The target is the DUF488 domain-containing protein from Caenispirillum salinarum.

Target sequence: MAGLFTIGYEGASLDAFLDELGRAGVTLVVDVRDHPWSRRPEFCRRRLEEALAARGVAYRHDKALGNPKAGREAAKAGDMQAYRAIMAARLASATGVASVARIAEECAHRDIALLCMERNPDMCHRSIVAAAIHAVGAPIPCHLRPGAQLNLL

Starting minibinder sequence: DIEREAEEFLRMLKKAMSDDPEMFEMLEAIFRNIVRDFSSPDEESYRYLEHSKEYFKAIMARYMEENDSEEGKEAYRRFEKLMEKLEERYRRRR

All structures and effects described here came from comparing computed models of the complex, and none was measured.

## Step 1: Y48F+S52Y

Both replacements lay in the binder's third helix, where Y48 rested against target A131, H134, I140 and P141, and S52 grazed A135. Predicted affinity fell sharply, and the starting design remained the incumbent. F48 lost H134, while Y52 lay against A131, H134 and A135 and hydrogen-bonded to the histidine. The added ring may have crowded a space suited to serine, though either replacement could have been responsible.

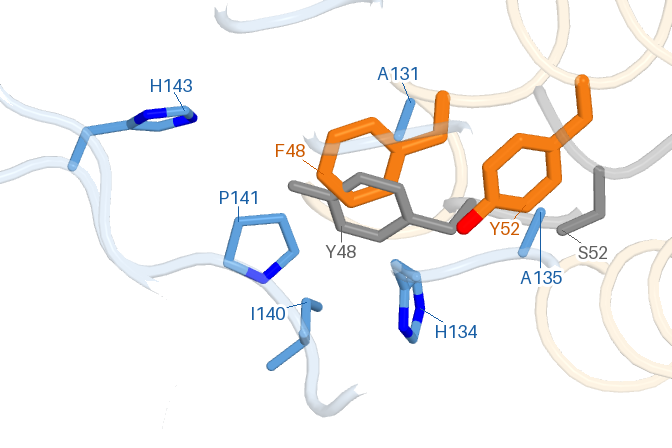
Y48F+S52Y near target A131, H134, A135, I140 and P141, with old side chains in gray, new ones in orange and target residues in blue. Dashes in these pictures mark polar contacts in a single prediction; some don't hold up in repeat predictions, and the text doesn't count them.

## Step 2: Y48R+Y55H

This step changed binder Y48 together with Y55, also in the third helix, which touched target L91, A92, V100 and A132 and hydrogen-bonded to the L91 backbone. Computed binding went down steeply. The variant could not be placed reliably on the target, so its contacts were unknown. A charged arginine and a shorter, polar histidine were plausibly poor matches for these largely nonpolar patches.

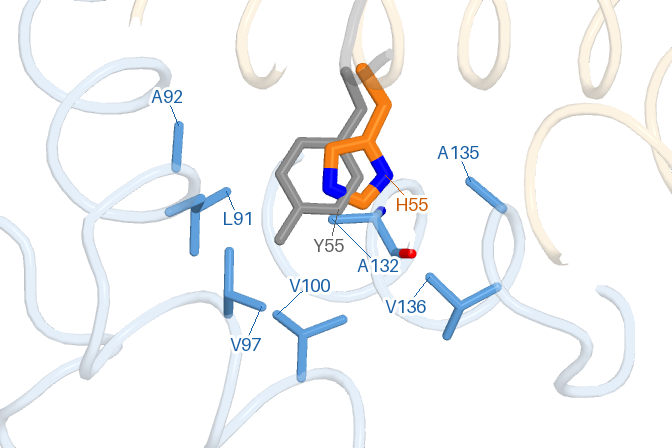
Y55H laid onto the earlier design's pose, near target L91, A92, V100 and A132.

## Step 3: N33T+E44R

Binder N33, in the second helix, hydrogen-bonded to the backbone of target A135, and E44, in the third, leaned on I140. Predicted affinity rose, and the variant became the incumbent. T33 kept the hydrogen bond and also nestled against H134 and A135, R44 still met I140, and binder A29 reached V136. Threonine offers a methyl group beside its hydroxyl, which may have improved the fit, but its effect was not separated from that of the charge reversal at 44.

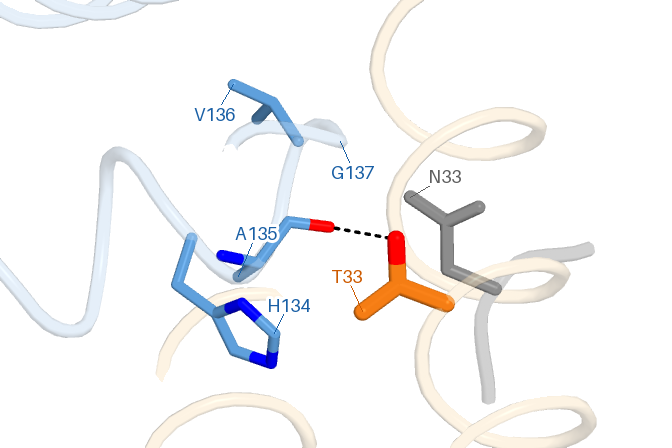
N33T beside target H134, A135, V136 and G137.

## Step 4: D42S+R62K

D42, in a binder loop, brushed target I140. R62, in the third helix, hydrogen-bonded to the A92 backbone and lay along S93. With both replaced, predicted affinity was far lower. S42 made no lasting contact, K62 only skimmed A92, and binder Y48 traded H134 and I140 for a hydrogen bond to H143. Lysine preserved the charge but not the backbone bond, suggesting that arginine's reach and guanidinium group mattered.

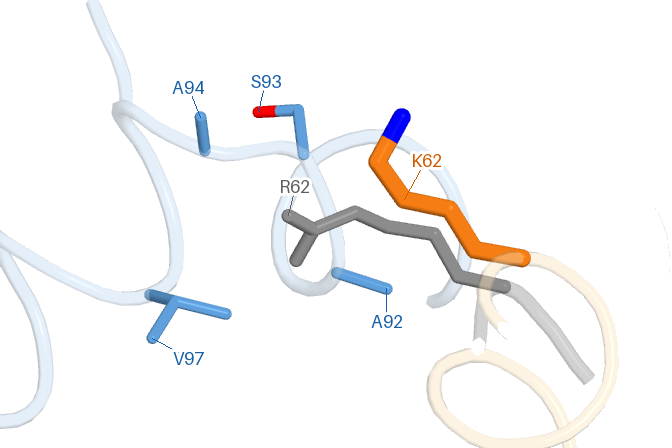
R62K near target A92, S93, A94 and V97.

## Step 5: R44I+Y48L

The incumbent's R44 touched target I140, and its Y48 spanned A131, H134, I140 and P141. Computed binding was essentially unchanged, and the incumbent stayed. I44 held I140, while L48 kept A131, H134 and P141. Binder R47 gained a salt bridge to target D122, but contacts with V97, V100 and V136 lapsed elsewhere. Gains and losses may have cancelled, and an aromatic ring at 48 appeared dispensable.

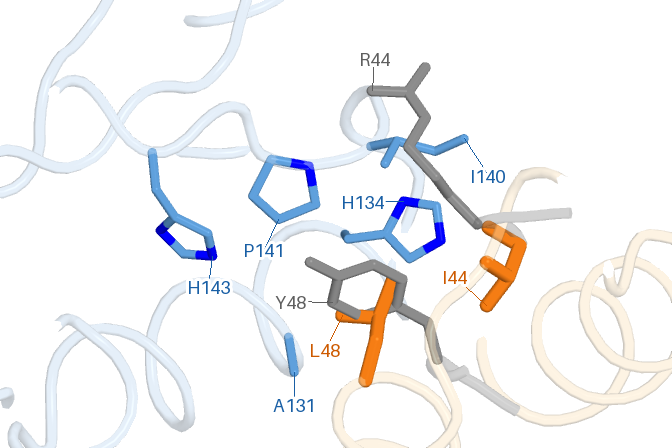
R44I+Y48L with target A131, H134, I140 and P141.

## Step 6: M26F+R44A

Binder M26, in the second helix, sat on target V97, V100 and V136, and R44 lay against I140. This pair lowered predicted affinity. F26 kept the valines and added A101, but A44 hardly reached I140, and binder Y48 lost that residue too. Since isoleucine had been tolerated at 44, alanine may simply have been too short, although a cost from the rigid phenylalanine could not be excluded.

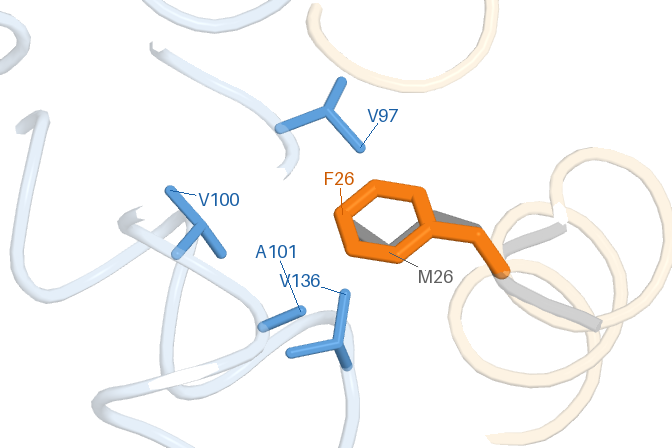
M26F among target V97, V100, A101 and V136.

## Step 7: D37Y+A58M

In the binder's second helix, D37 hydrogen-bonded to target H134, and in the third, A58 touched A88. Computed binding went down. M58 extended to A92 as well as A88, but Y37 found no stable partner, and binder T33 slipped off H134. The weakened hold on the histidine probably outweighed any benefit from the extra nonpolar contact.

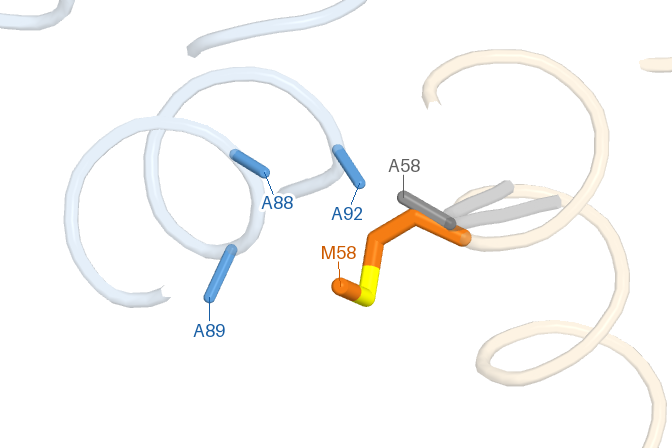
A58M facing target A88, A89 and A92.

## Step 8: D37E+R62N

These replacements lengthened binder D37, the partner of target H134, and shortened R62, which engaged the A92 backbone and S93. Predicted affinity was lower than the incumbent's. Both hydrogen bonds survived, yet N62 no longer touched S93, and binder T33 again lost H134. Keeping the polar links was apparently not enough when the close fit around them loosened.

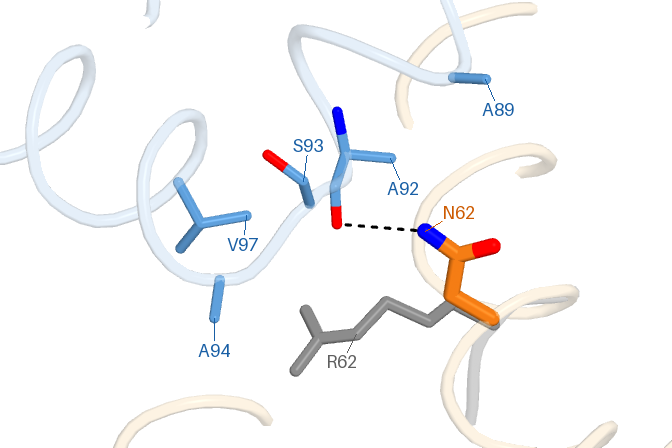
R62N near target A89, A92, S93 and A94.

## Step 9: D37E+R91L

The replacement at binder D37, beside target H134, was now paired with one at binder R91, a fourth-helix residue with no regular target contact. Predicted affinity fell a long way. E37 still bonded to H134, but binder T33 lost that histidine, and Y48 left I140 and bonded to H143. The new leucine stayed off the target. The extra length of glutamate may have disturbed its neighbors, but the contacts did not explain why the loss exceeded that of step 8.

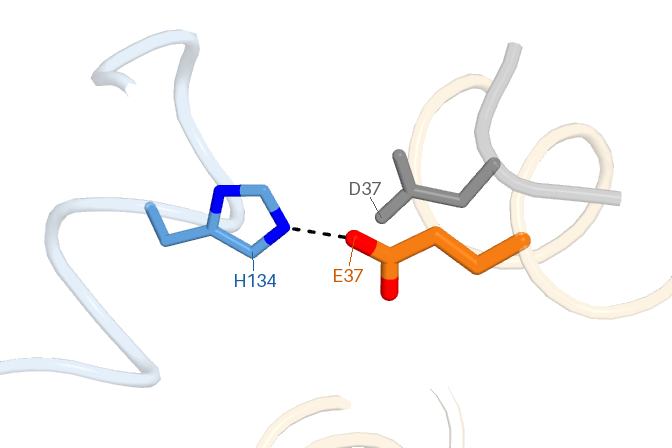
D37E beside target H134.

## Step 10: I30A+Y48W

Binder I30, in the second helix, covered target A135 and V136, while Y48 occupied the patch around H134 and I140. The result was a large fall in predicted affinity. A30 retained only A135. W48 kept A131 and P141 but exchanged H134 and I140 for S127, A130 and H143, and binder I59 lost V97. One side chain was probably too small to fill its site and the other too large to stay in place.

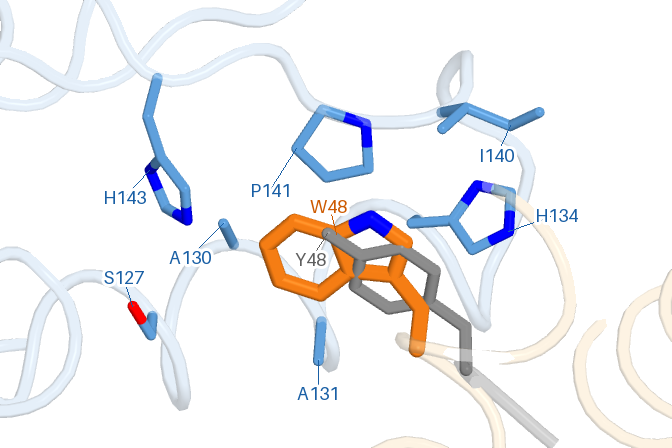
Y48W with target S127, A130, A131, H134, I140, P141 and H143.

## Step 11: A29K+Y48L

Binder A29, in the second helix, touched target V136, and Y48 contacted A131, H134, I140 and P141. Computed binding went up, making this variant the incumbent, with T33 and R44 carried along. K29 stayed against V136, and L48 preserved all of the tyrosine's partners. Binder E54 came against target R84, while M26 lost V100.

Leucine seemed to fit the patch compactly, and lysine's hydrocarbon stem could cover a valine while leaving its charge in water. Y48L had brought no net gain alongside R44I, however, so the benefit may have depended on K29 or on keeping R44.

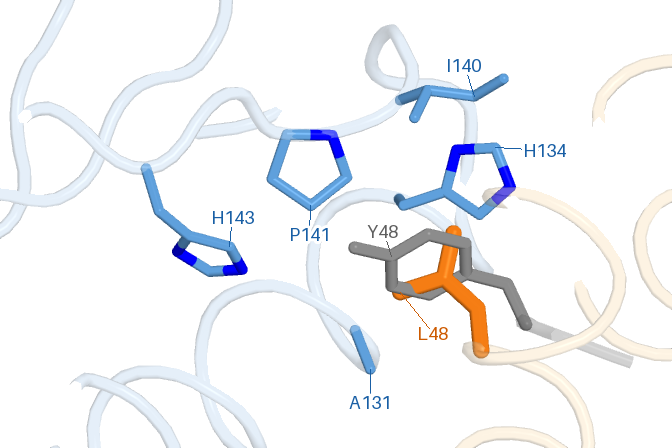
Y48L against target A131, H134, I140 and P141.

## Step 12: L10I+H51D

L10, in the binder's first helix, lay away from the target, whereas H51, in the third, touched target R84, I128 and A131. Predicted affinity fell. I10 remained outside the interface, and D51 kept only I128. Binder E54 lost its salt bridge to R84, binder R47 came close to that like-charged arginine, and L48 lost I140. An aspartate near R84 might look attractive, but it seemed unable to replace the surface of the histidine ring.

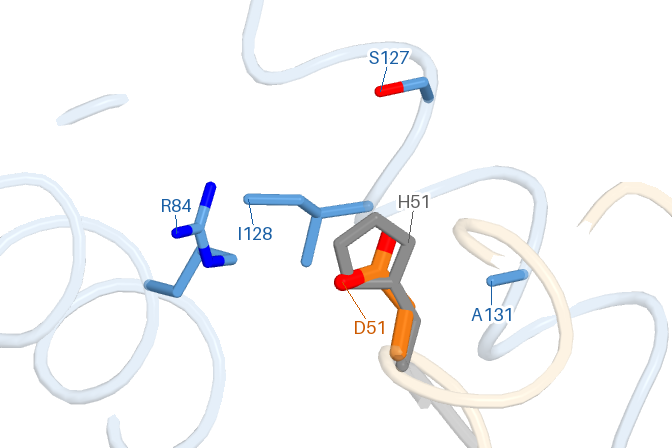
H51D near target R84, S127, I128 and A131.

## Step 13: S45G+H51D

The same replacement of binder H51, between target R84, I128 and A131, was combined with one at third-helix S45, which lightly touched I140. Again, computed binding went down. G45 made no contact, and D51 held I128 and A131 but not R84. The E54 salt bridge and the L48 contact with I140 vanished as before, and binder R47 again approached R84. This repetition pointed to H51D as the likely cause, though glycine can also destabilize a helix.

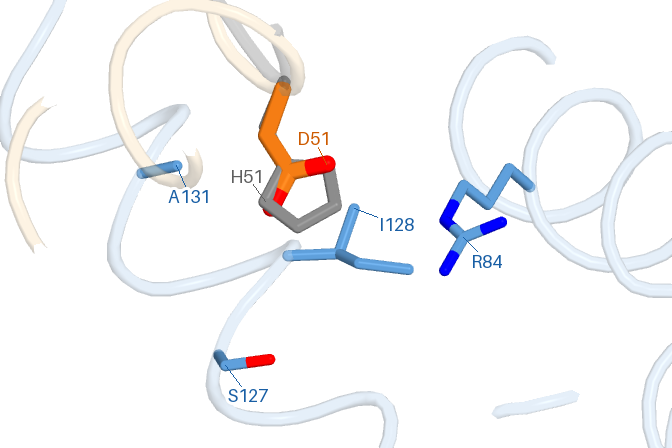
H51D with target R84, I128 and A131.

## Step 14: E54L+Y63F

In the binder's third helix, E54 lay against target R84 and formed a salt bridge with it, while Y63 had no persistent target contact. Predicted affinity stayed about level, so the incumbent was retained. L54 touched R84 and A88, and F63 remained clear of the target. Nonpolar contact may have compensated for the lost charge pair, which suggested that the salt bridge itself was not essential.

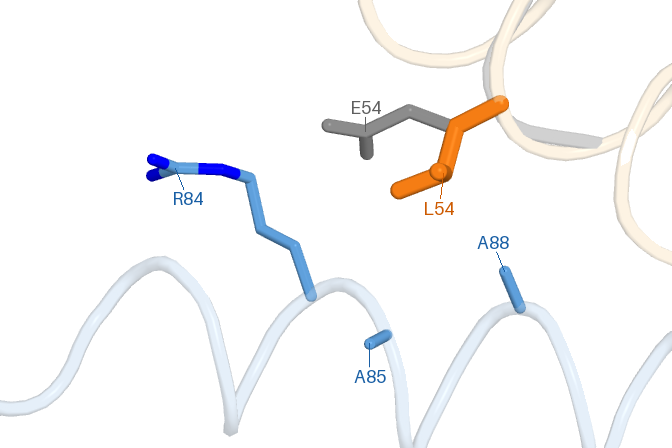
E54L beside target R84, A85 and A88.

## Step 15: S52W+Y55M

Binder S52 made glancing contact with target A131 and A135, and Y55 bonded to the L91 backbone amid A92, V100 and A132. Predicted affinity was much lower, and no dependable arrangement of the complex emerged. By inference, tryptophan was too bulky at 52, as tyrosine may have been in step 1, or methionine could not stand in for the ring and hydroxyl at 55.

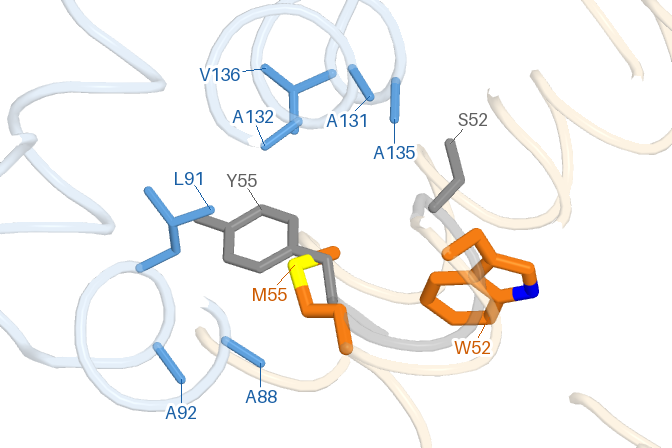
S52W+Y55M with target L91, A92, A131, A132 and A135.

## Step 16: K29E+R62I

The incumbent's K29 rested on target V136, and its R62 bonded to the A92 backbone while lying along S93 and A94. Computed binding went down drastically. The variant's position was too uncertain for contacts to be assigned. An isoleucine side chain cannot donate a hydrogen bond, which offered one explanation, but reversing the charge at 29 may also have contributed.

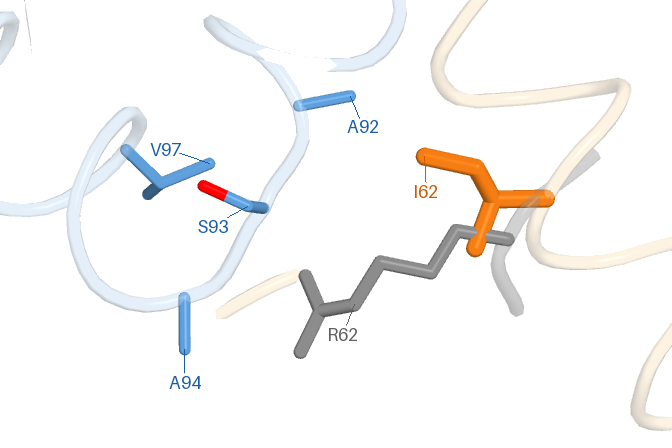
R62I laid onto the earlier design's pose, near target A92, S93 and A94.

## Step 17: D42I+L48F

Binder D42 touched target I140 from its loop, and L48 met A131, H134, I140 and P141. A large fall in predicted affinity followed. I42 lost the target, and F48 kept only A131 and P141. Phenylalanine had also missed H134 in step 1, hinting at a poor shape match, while isoleucine may have altered a loop conformation that aspartate supported.

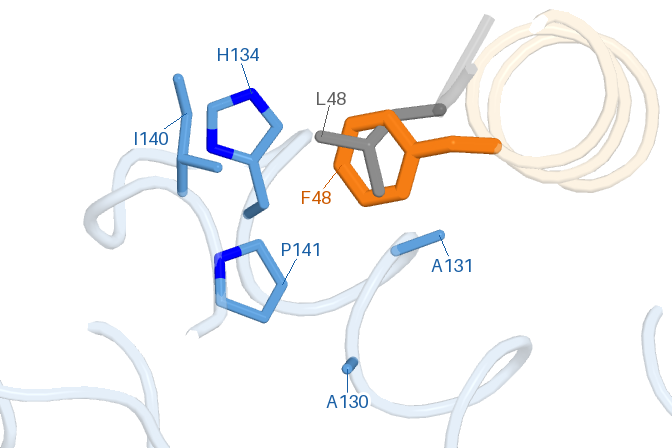
L48F near target A131, H134, I140 and P141.

## Step 18: I30W+D42L

Binder I30 sat against target A135 and V136, and D42 against I140. Predicted affinity was far below the incumbent's. Neither new side chain held on to the target. Binder M26 lost V97, and T33 lost both H134 and its bond to the A135 backbone, although R47 gained a salt bridge to target D122. Tryptophan may have been too large for the site, displacing the second helix.

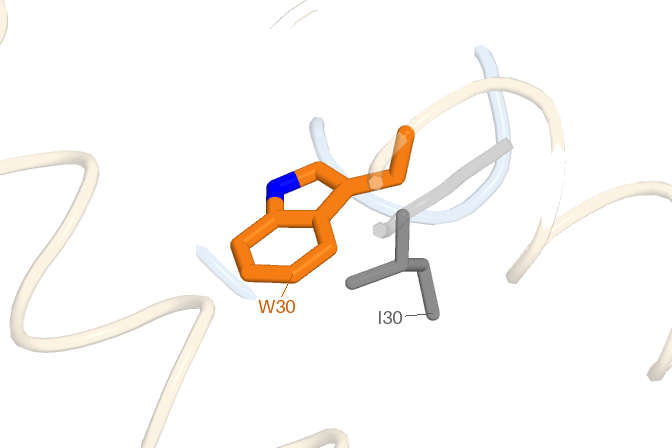
I30W, with the earlier binder laid onto the new pose and no target residue drawn.

## The resulting design

The best design was the incumbent from step 11, carrying A29K+N33T+E44R+Y48L. Its predicted affinity was far higher than that of the starting design, and its interface was modelled with confidence.

Final sequence: DIEREAEEFLRMLKKAMSDDPEMFEMLEKIFRTIVRDFSSPDERSYRLLEHSKEYFKAIMARYMEENDSEEGKEAYRRFEKLMEKLEERYRRRR

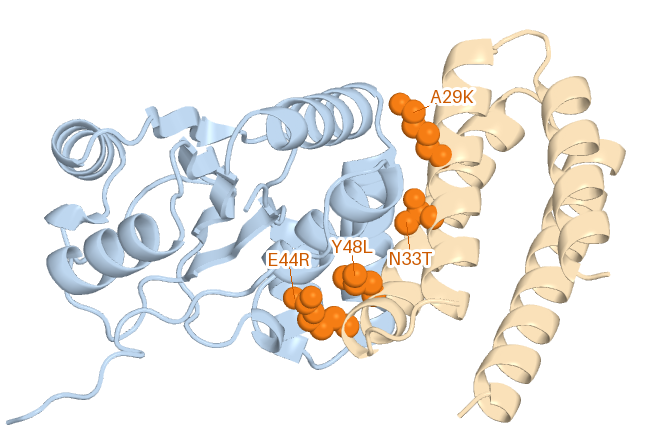
The final complex, with the target in pale blue, the binder in pale orange and side chains that differ from the start as orange spheres.

## What the predictions favored

The predictions favored a close, mostly nonpolar fit by the binder's second and third helices, secured by hydrogen bonds to the target backbone. Because replacements came in pairs, the preference at any single position remained an inference.

On the second helix, M26, the stem of K29 and a medium-sized I30 covered target V97, A135 and V136. A small, hydroxyl-bearing T33 bonded to the A135 backbone, and a short, acidic D37 bonded to H134. Around target I140, the favored binder residues were aspartate at 42, a side chain larger than alanine at 44, and leucine at 48. Further along, H51 covered target R84, I128 and A131, while Y55 and R62 supplied the reach and donor groups for the L91 and A92 backbones. Binder position 54 accepted glutamate or leucine.

The changes to avoid were large rings at binder positions 30 and 52, alanine at 30 or 44, phenylalanine, tryptophan or arginine at 48, and aspartate at 51. Every tested departure from D37, D42, Y55 or R62 also accompanied lower predicted affinity, even the conservative D37E and R62K. New contacts did not raise computed binding when they came at the expense of the established fit around target H134 and I140.